A nanobody against the ParE toxin from Belliella, substitution by substitution

Target, the ParE protein: MNYKVVWTEEAEISLSEVIDYLDKKWYQKQVLRFLEKLDKTISIVRETPLIYPEFGPLKVRRALINKQTSLFFKIEKDDIIILSVRDNKRSPRF
Binder, the starting nanobody: EVQLVESGGGLVQAGGSLRLSCVASGISSKILFTAWYRQPPGNERDWVATIYRPSYFNADSVKGRFTVSRDNAKNTLYLQMNSLEPEDTATYYCWDLSRQIWGQGTLVTVSS

The two are predicted to dock like this:
């Protein structure tokens, strides 16, 4: 219901890498659009995290931010733990 | 619990400057991605600037006049506003994207 959103250090680093790439290759508008989609994705994950199926032994869930990028998270007690932000063509790091 | 508290607003003459602060209190973890928004009287909340580590982005309407910075040791985000114009009059809010929380706002009034 009102899950607390917590970011791991790896999640912070991986998000920063995505934003740095967008900032380097694209204009400000594309970075801001990505941040807007990220914000909406986190909001949906916080509200209804169980609609995202678990995969792997670590109970990780994946939410699409856009066609190129996904948010990886898990649920622990009252927390949504953001694990990483990754390009959809790359293996997640956990 | 986590709160964001803005301060530094007030009345200033056109051409003047103000520095706003947004302090995160009750947080055991750092501010990751934060933004400044403003809401002019009778209007919707508009984006002003975003910071995510050493990089920042400003809305076109404030480029060259506003600078955002962060002091991670104090969990504080700053907005330096220079060359203020009457259209900058608004309540200024900080937004923590990571935790999905708003501050309560601080009023800036720019007189001509």
């Amino acid at each position: 219901m009102n899950y607390k959103v917590v970011w791991t250090e790896e999640a912070e680093i991986s998000l920063s890498e995505v934003i740095d790439y967008l900032d380097k290759k694209w204009y400000q508008k594309q970075v801001l659009r990505f941040l807007e989609k990220l914000d909406k994705t986190i909001s949906i994950v916080r509200e209804t995290p169980l609609i995202y199926p678990e995969f792997g032994p670590l109970k990780v869930r994946r939410a699409l931010i856009n066609k190129q990028t996904s948010l990886f998270f898990k649920i622990e007690k009252d927390d949504i733990i953001i694990l990483s932000v990754r390009d959809n063509k790359r293996s997640p790091r956990f | 619990e986590v709160q964001l508290v803005e301060s530094g607003g007030g009345l200033v003459q056109a051409g003047g400057s103000l520095r706003l602060s947004c302090v995160a209190s009750g947080i055991s973890s750092k501010i990751l991605f934060t933004a400044w928004y403003r809401q002019p009287p009778g209007n919707e909340r508009d984006w002003v600037a975003t910071i995510y580590r050493p990089s920042y982005f400003n809305a076109d309407s404030v480029k060259g006049r506003f600078t955002v910075s962060r002091d991670n040791a104090k969990n504080t985000l700053y907005l330096q506003m220079n060359s203020l114009e009457p259209e900058d009059t608004a309540t200024y809010y900080c937004w923590d994207l990571s935790r999905q929380i708003w501050g309560q706002g601080t009023l800036v009034t720019v007189s001509s």

ParE proteins are the toxin halves of bacterial toxin-antitoxin pairs. The nanobody sits mainly over target helices. They offer nonpolar side chains (Leu15, Ile19, Val31, Leu32, Leu35, Leu38, Ile42) interspersed with acidic ones (Glu12, Asp20, Asp23, Asp39), with Trp7 on a neighbouring strand. Residues are numbered sequentially along each chain, not by an antibody scheme. Every structure here is a computer model, and every verdict on binding was read from those models, not from an experiment. Each mutant was compared with the template, meaning the best design up to that point.

1. The first mutant carried Phe57His in CDR2. In the template, the starting design, Phe57 lay against the target's Asp23, Gln28 and Val31. With Phe57His, the predicted association with the target seemed to deteriorate. The model did not place His57 with confidence. A likely reason is that histidine, smaller and more polar than phenylalanine, gives poorer nonpolar cover. The template stayed as it was.

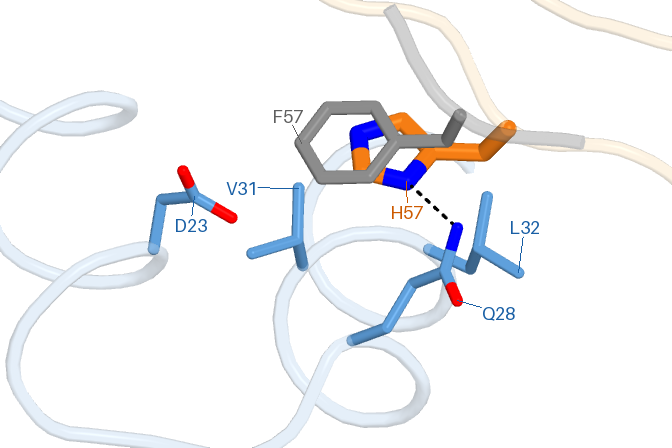
Close-up of Phe57His near target residues Asp23, Gln28, Val31 and Leu32, with the old side chain gray, the new one orange and the target blue. The close-ups each come from a single predicted structure, whose polar contacts are dashed; a bond that most other predictions lack is treated as absent in the text.

2. Next came Ser98Leu in CDR3, where the binder's Ser98 touched the target's Trp7. Were the binder to take on Ser98Leu, the predicted result would be a large improvement in binding. Leu98 kept the contact with Trp7 and added a hydrogen bond to it from its own backbone. Elsewhere, Tyr52 reached Asp23 and Leu35, and Arg99 formed a salt bridge with Glu12. The larger nonpolar side chain probably suits the tryptophan better. Leu98 was carried forward into the template.

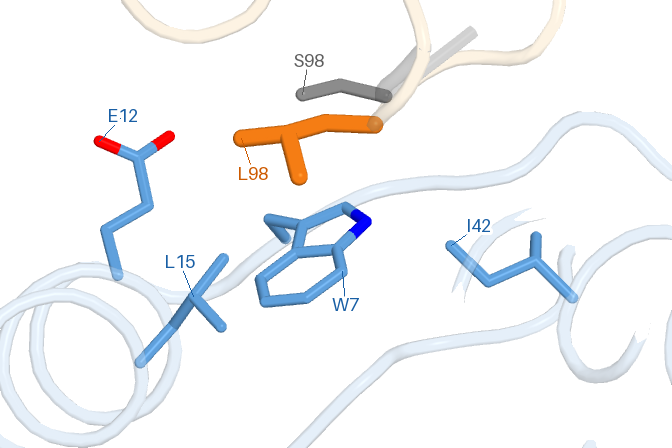
Close-up of Ser98Leu near target residues Trp7, Glu12, Leu15 and Ile42.

3. Three substitutions came together: Phe33His in CDR1, with Ser55Thr and Tyr56His in CDR2. Phe33 had rested on the target's Leu15, Ile19 and Leu35; Ser55 had no steady contact, and Tyr56 only a marginal one with Gln28. Binding to the target was what was assessed, and this mutant was predicted to bind less strongly than the template. His33 kept only faint contact with Leu15 and Ile19, Thr55 met Gln28 weakly, and His56 met nothing. Tyr52 lost Asp23, although Arg53 gained Ser16 and Leu98 gained Leu15. Polar histidine may suit this nonpolar patch poorly, but the three effects cannot be separated. The template was kept.

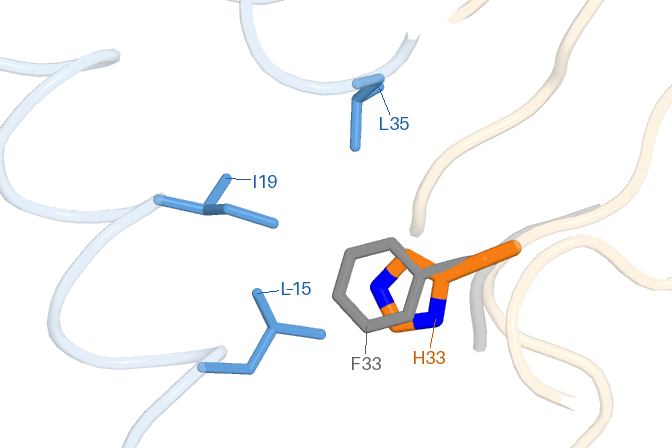
Close-up of Phe33His near target residues Leu15, Ile19 and Leu35.

4. Arg53Gln was made in CDR2, where Arg53 formed a hydrogen bond with the target's Ser16. The substitution likely makes the binder, by prediction, neither tighter nor looser than the template. Gln53 had no steady contact. The lost hydrogen bond apparently contributed little in this context. Arg53 remained in the template.

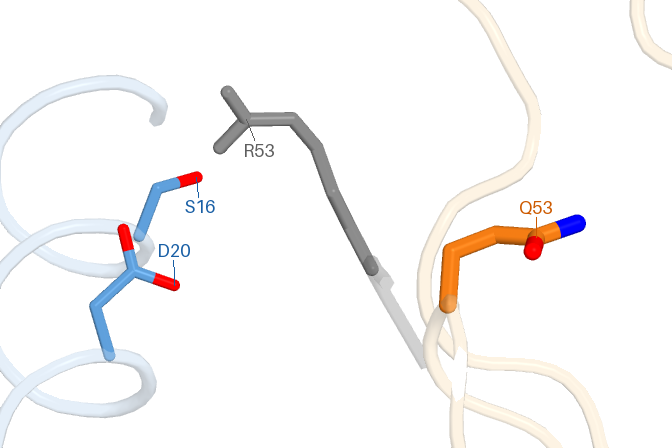
Close-up of Arg53Gln near target residues Ser16 and Asp20.

5. Gln100Tyr changed a CDR3 residue that formed a hydrogen bond with the target's Asp39 and lay against Ile42. It appears, in the predictions, to compromise binding badly. Tyr100 touched Ile42, Ser43 and Arg46 and formed a hydrogen bond with Ser43, but no longer engaged Asp39. Trp95 also lost its hydrogen bond to Asp39, and Tyr52 its contact with Asp23. The loss of polar partners for the acidic Asp39 may explain the drop. Gln100 stayed in the template.

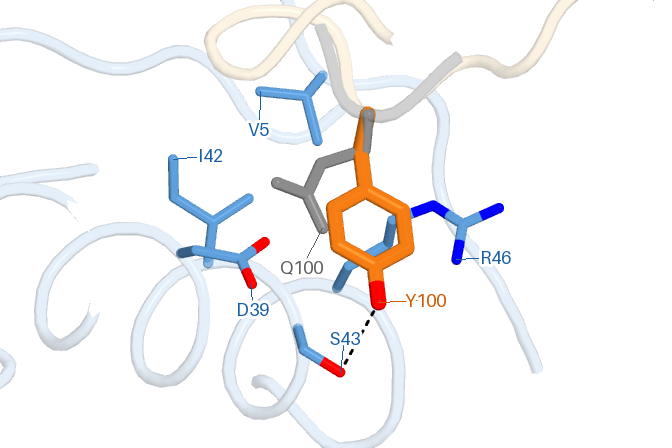
Close-up of Gln100Tyr near target residues Val5, Asp39, Ile42, Ser43 and Arg46.

6. Another triple mutant combined Tyr52Phe, Ser55Asn and Phe57Leu, all in CDR2. Tyr52 had touched the target's Ile19, Asp23, Val31 and Leu35, with a hydrogen bond to Asp23. Ser55 had no steady contact, and Phe57 covered Gln28, Val31 and Leu32. With these substitutions, the predicted association seemed to hold. Phe52 kept its nonpolar contacts but lost Asp23, Asn55 formed a hydrogen bond with that same aspartate, and Leu57 kept Gln28 and Leu32. The new hydrogen bond may have offset the lost one. None of the three was carried forward.

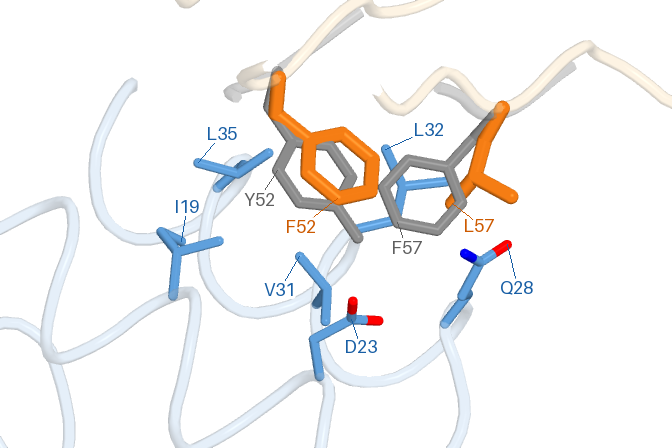
Close-up of Tyr52Phe and Phe57Leu near target residues Ile19, Asp23, Gln28, Val31, Leu32 and Leu35.

7. Phe33Leu returned to CDR1, where Phe33 touched the target's Leu15, Ile19 and Leu35. Were the binder to take on Phe33Leu, the expected result would be an improvement in binding. Leu33 itself touched only Leu35. Elsewhere, Ile31 gained Glu12 and Gln100 gained Ser43, while Tyr52 lost Asp23. Leucine keeps the position nonpolar with less bulk, but the contacts do not clearly explain the gain. Leu33 joined the template.

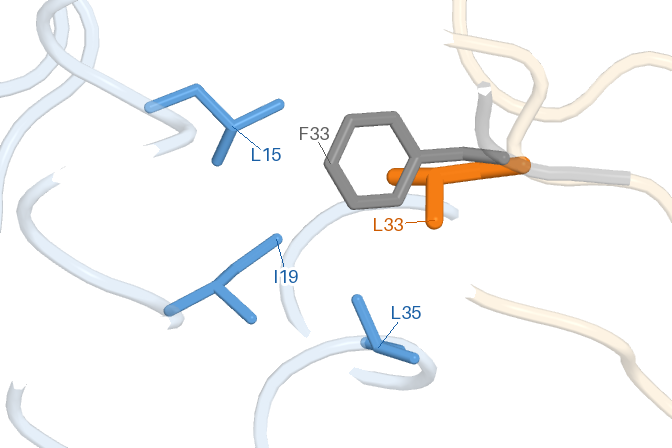
Close-up of Phe33Leu near target residues Leu15, Ile19 and Leu35.

8. This mutant combined Leu32Ile in CDR1, Ser55Tyr in CDR2 and Leu97Thr in CDR3. Leu32 had no steady contact, Ser55 only grazed the target's Gln28, and Leu97 lay against Leu35, Leu38 and Asp39. Judged on binding to the target, the mutant was predicted to bind more strongly than the template. Tyr55 now covered Ile19, Asp23 and Val31 and formed a hydrogen bond with Asp23. Ile32 touched Glu12, and Thr97 kept only Asp39. Ser29 and Tyr52 lost hydrogen bonds to Glu12 and Asp23 respectively, and Ile31 lost its contact with Glu12. Tyrosine can serve both nonpolar and acidic neighbours, which may have helped, though no single substitution can take the credit. All three entered the template.

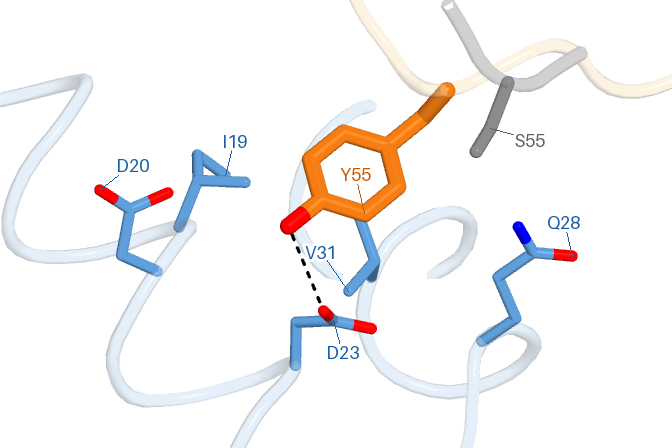
Close-up of Ser55Tyr near target residues Ile19, Asp20, Asp23, Gln28 and Val31.

9. Arg53Gly removed the whole side chain at a CDR2 position that, in this template, had no steady target contact. The substitution likely makes the binder, as modelled, neither tighter nor looser. Gly53 had no steady contact either, so there was little interaction to lose. Arg53 was retained.

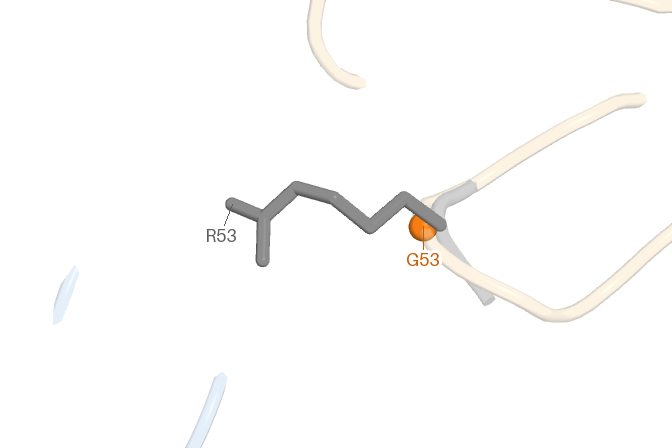
Close-up of Arg53Gly, with no target residue close enough to be drawn.

10. Lys30His was made in CDR1, where Lys30 had no steady contact with the target. It appears from the predictions to be neutral for binding. His30 made no steady contact either, which fits the unchanged result. Lys30 stayed in the template.

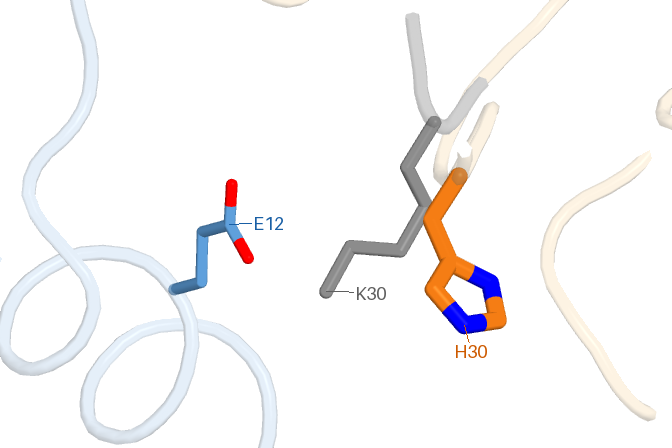
Close-up of Lys30His near target residue Glu12.

11. Gln100Leu revisited CDR3. Gln100 now formed hydrogen bonds with the target's Asp39 and the backbone of Ser43, and touched Ile42, Ser43 and Arg46. With Gln100Leu, the association was predicted to deteriorate greatly. Leu100 kept the contacts with Ile42, Ser43 and Arg46, and its backbone formed a hydrogen bond with Arg46. Its side chain, however, cannot form hydrogen bonds, so the link to Asp39 was gone, a plausible cause of the loss. Gln100 was kept.

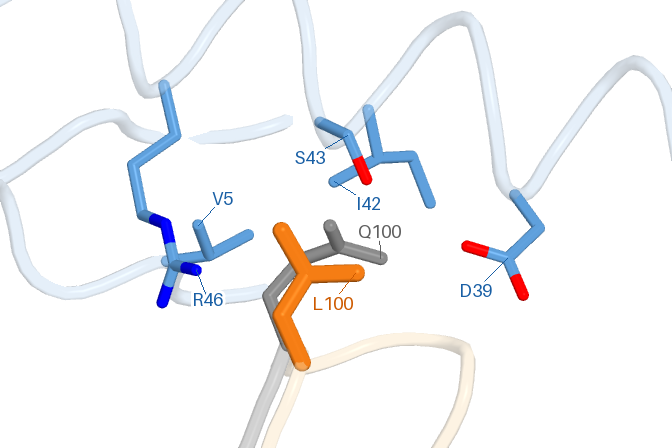
Close-up of Gln100Leu near target residues Val5, Asp39, Ile42, Ser43 and Arg46.

12. Lys30Arg in CDR1 was combined with Pro54Asp and Tyr56Thr in CDR2. None of the three original residues had a steady target contact. Were the binder to take on this set, the predicted result would be an improvement in binding. Arg30 formed a salt bridge with the target's Glu12, while Asp54 and Thr56 still touched nothing steadily. Elsewhere, the side chains of Tyr52 and Arg53 formed hydrogen bonds with the backbone of Ser16, and Leu98 reached Leu15. The pairing of opposite charges at Glu12 may have helped, but the set was not dissected. All three substitutions were carried forward.

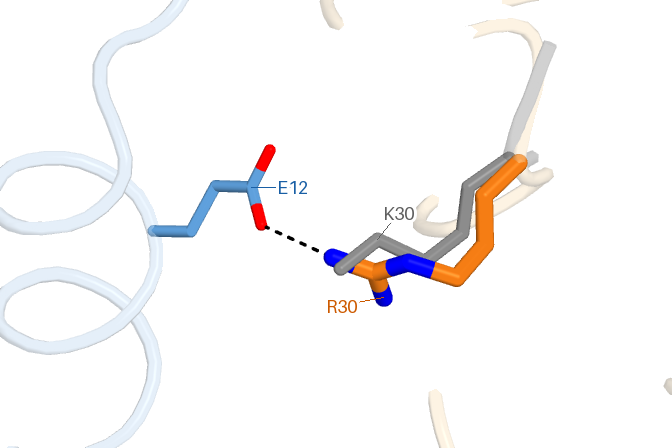
Close-up of Lys30Arg near target residue Glu12.

13. Arg30Tyr, Phe57Leu and Gln100Lys were made together. Arg30 had its salt bridge with the target's Glu12, Phe57 covered Gln28, Val31 and Leu32, and Gln100 engaged Asp39, Ile42, Ser43 and Arg46. Assessed for binding to the target, this mutant was predicted to bind far less strongly than the template. Tyr30 still touched Glu12, but without the salt bridge, and Leu57 lost Val31. Lys100 kept its neighbours and gained a salt bridge with Asp39. Trp95 lost its hydrogen bond to Asp39, and Tyr52 and Arg53 lost theirs to Ser16. The lost charge pairing at Glu12 may contribute, but the share of each substitution is unknown. The template did not change.

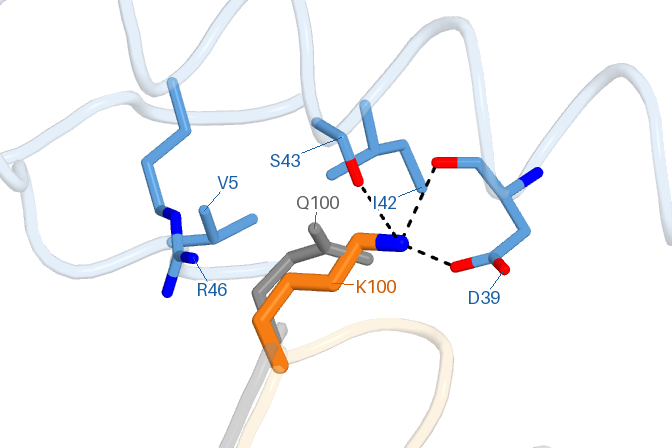
Close-up of Gln100Lys near target residues Val5, Asp39, Ile42, Ser43 and Arg46.

14. Tyr52Ala trimmed a CDR2 side chain that touched the target's Leu15 and Ile19 and formed a hydrogen bond with the backbone of Ser16. The substitution likely makes for a looser binder than the template, according to the models. Ala52 had only a faint contact with Leu35, although Arg99 gained a salt bridge with Glu12. Alanine is probably too small to replace the nonpolar cover of the ring. Tyr52 stayed.

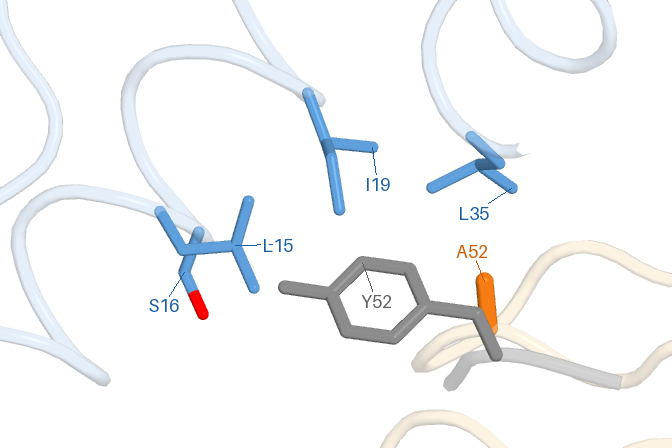
Close-up of Tyr52Ala near target residues Leu15, Ser16, Ile19 and Leu35.

15. Tyr52Lys and Phe57Trp in CDR2 were joined by Thr97Val in CDR3. Tyr52 had the contacts just described, Phe57 covered the target's Gln28, Val31 and Leu32, and Thr97 touched Asp39. The trio appears, by prediction, to compromise binding severely. Lys52 touched Ser16 and Ile19 and formed a hydrogen bond with Ser16, but lost Leu15. Trp57 added Leu35, and Val97 kept Asp39. Tyr55 exchanged its hydrogen bond with Asp23 for one with Asp20 and lost Ile19, while Arg53 lost its hydrogen bond to the Ser16 backbone. A charged lysine may suit the nonpolar surface less well than an aromatic ring, though the trio was not separated. The template was kept.

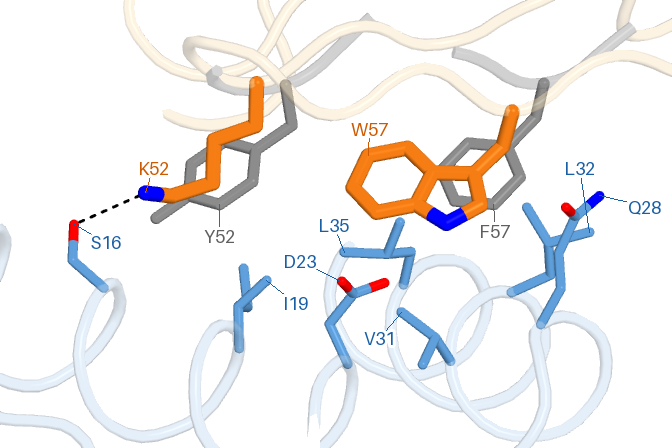
Close-up of Phe57Trp and Tyr52Lys near target residues Ser16, Ile19, Asp23, Gln28, Val31, Leu32 and Leu35.

16. Leu98Phe was made in CDR3, where Leu98 touched the target's Trp7 and Leu15 and its backbone formed a hydrogen bond with Trp7. With Leu98Phe, the association was predicted to hold. Phe98 kept all of these and added a contact with Glu12. Both side chains are large and nonpolar, which may be why they were interchangeable. Leu98 remained in the template.

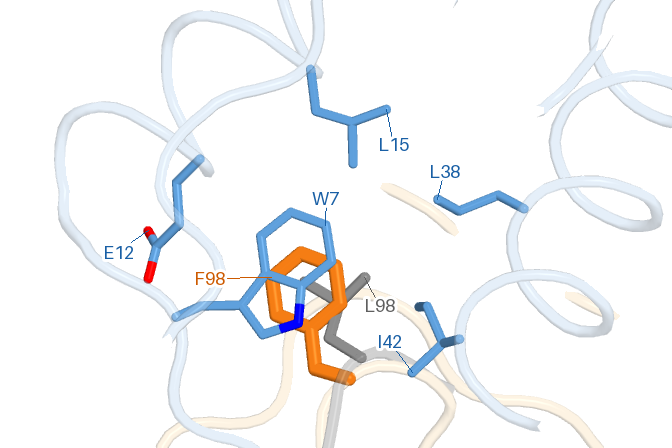
Close-up of Leu98Phe near target residues Trp7, Glu12, Leu15, Leu38 and Ile42.

17. Gln100Val replaced the CDR3 glutamine that formed hydrogen bonds with the target's Asp39 and the Ser43 backbone and touched Ile42, Ser43 and Arg46. Were the binder to take on Gln100Val, the expected result would be a loss of binding. Val100 touched only Ile42 and Arg46. Its nonpolar side chain cannot replace the hydrogen bonds, which probably matters here. Gln100 stayed.

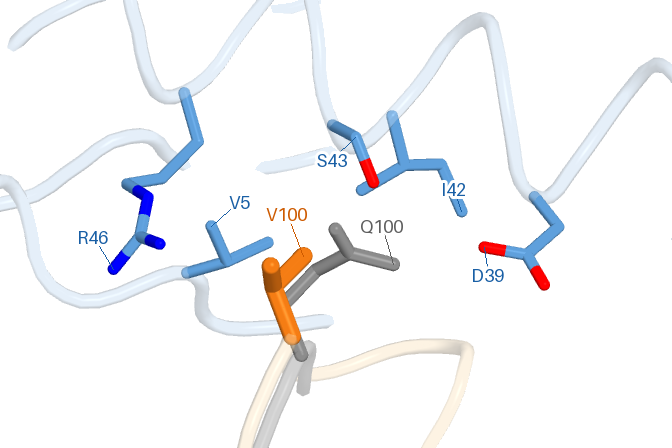
Close-up of Gln100Val near target residues Val5, Asp39, Ile42, Ser43 and Arg46.

18. Leu33Tyr was made in CDR1, where Leu33 touched the target's Leu35. In the assessment of target binding, the mutant was predicted to bind less strongly than the template. Tyr33 touched Leu35 and Leu38, and its side chain formed a hydrogen bond with the Leu35 backbone. Tyr52 also gained Leu35, but Trp95 lost its contact with Asp39 and Leu98 lost Leu15. The bulkier side chain may have disturbed its neighbours. Leu33 was kept.

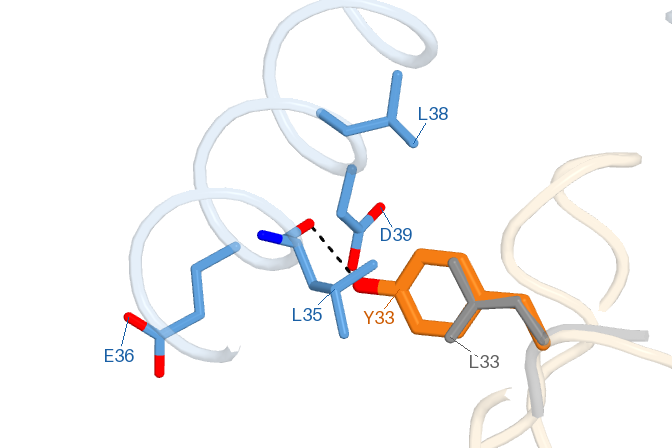
Close-up of Leu33Tyr near target residues Leu35, Glu36, Leu38 and Asp39.

The best design overall was therefore the twelfth mutant, predicted to bind far more strongly than the starting nanobody. It carries Arg30, Ile32, Leu33, Asp54, Tyr55, Thr56, Thr97 and Leu98.

Final binder: EVQLVESGGGLVQAGGSLRLSCVASGISSRIILTAWYRQPPGNERDWVATIYRDYTFNADSVKGRFTVSRDNAKNTLYLQMNSLEPEDTATYYCWDTLRQIWGQGTLVTVSS

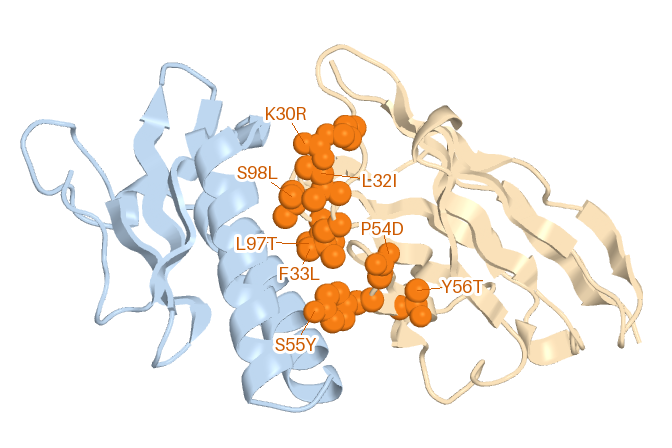
The whole final complex, with the target pale blue, the binder pale orange and the side chains that differ from the start shown as orange spheres.

What this target wants from a binder

The predictions favor a large nonpolar side chain at 98, against the target's Trp7 and Leu15; leucine and phenylalanine scored alike there, and serine did much worse. Position 100 favors glutamine, which bonds to Asp39 and Ser43. Tyrosine, leucine and valine each lost ground there, and lysine appeared only in a losing combination.

At 33, leucine was favored over both the larger phenylalanine and tyrosine; histidine was tried only in a losing set. Position 52 wants more than alanine offers near Leu15 and Ile19. An aromatic ring seems suitable, since phenylalanine held in a combination, while lysine was part of a losing one. At 57, phenylalanine is favored over histidine; the evidence on leucine and tryptophan is mixed with other changes.

Arg30 facing Glu12 and Tyr55 facing Asp23 look promising, but each arrived with other substitutions. Position 53 tolerated glutamine and glycine, though both were tried before Arg53 took up its final contacts. Trp95, beside Asp39, was never varied. Overall, the predictions favor nonpolar cover over the helices with polar or positive partners for the acidic residues, and advise against giving up the glutamine at 100 or the bulk at 52.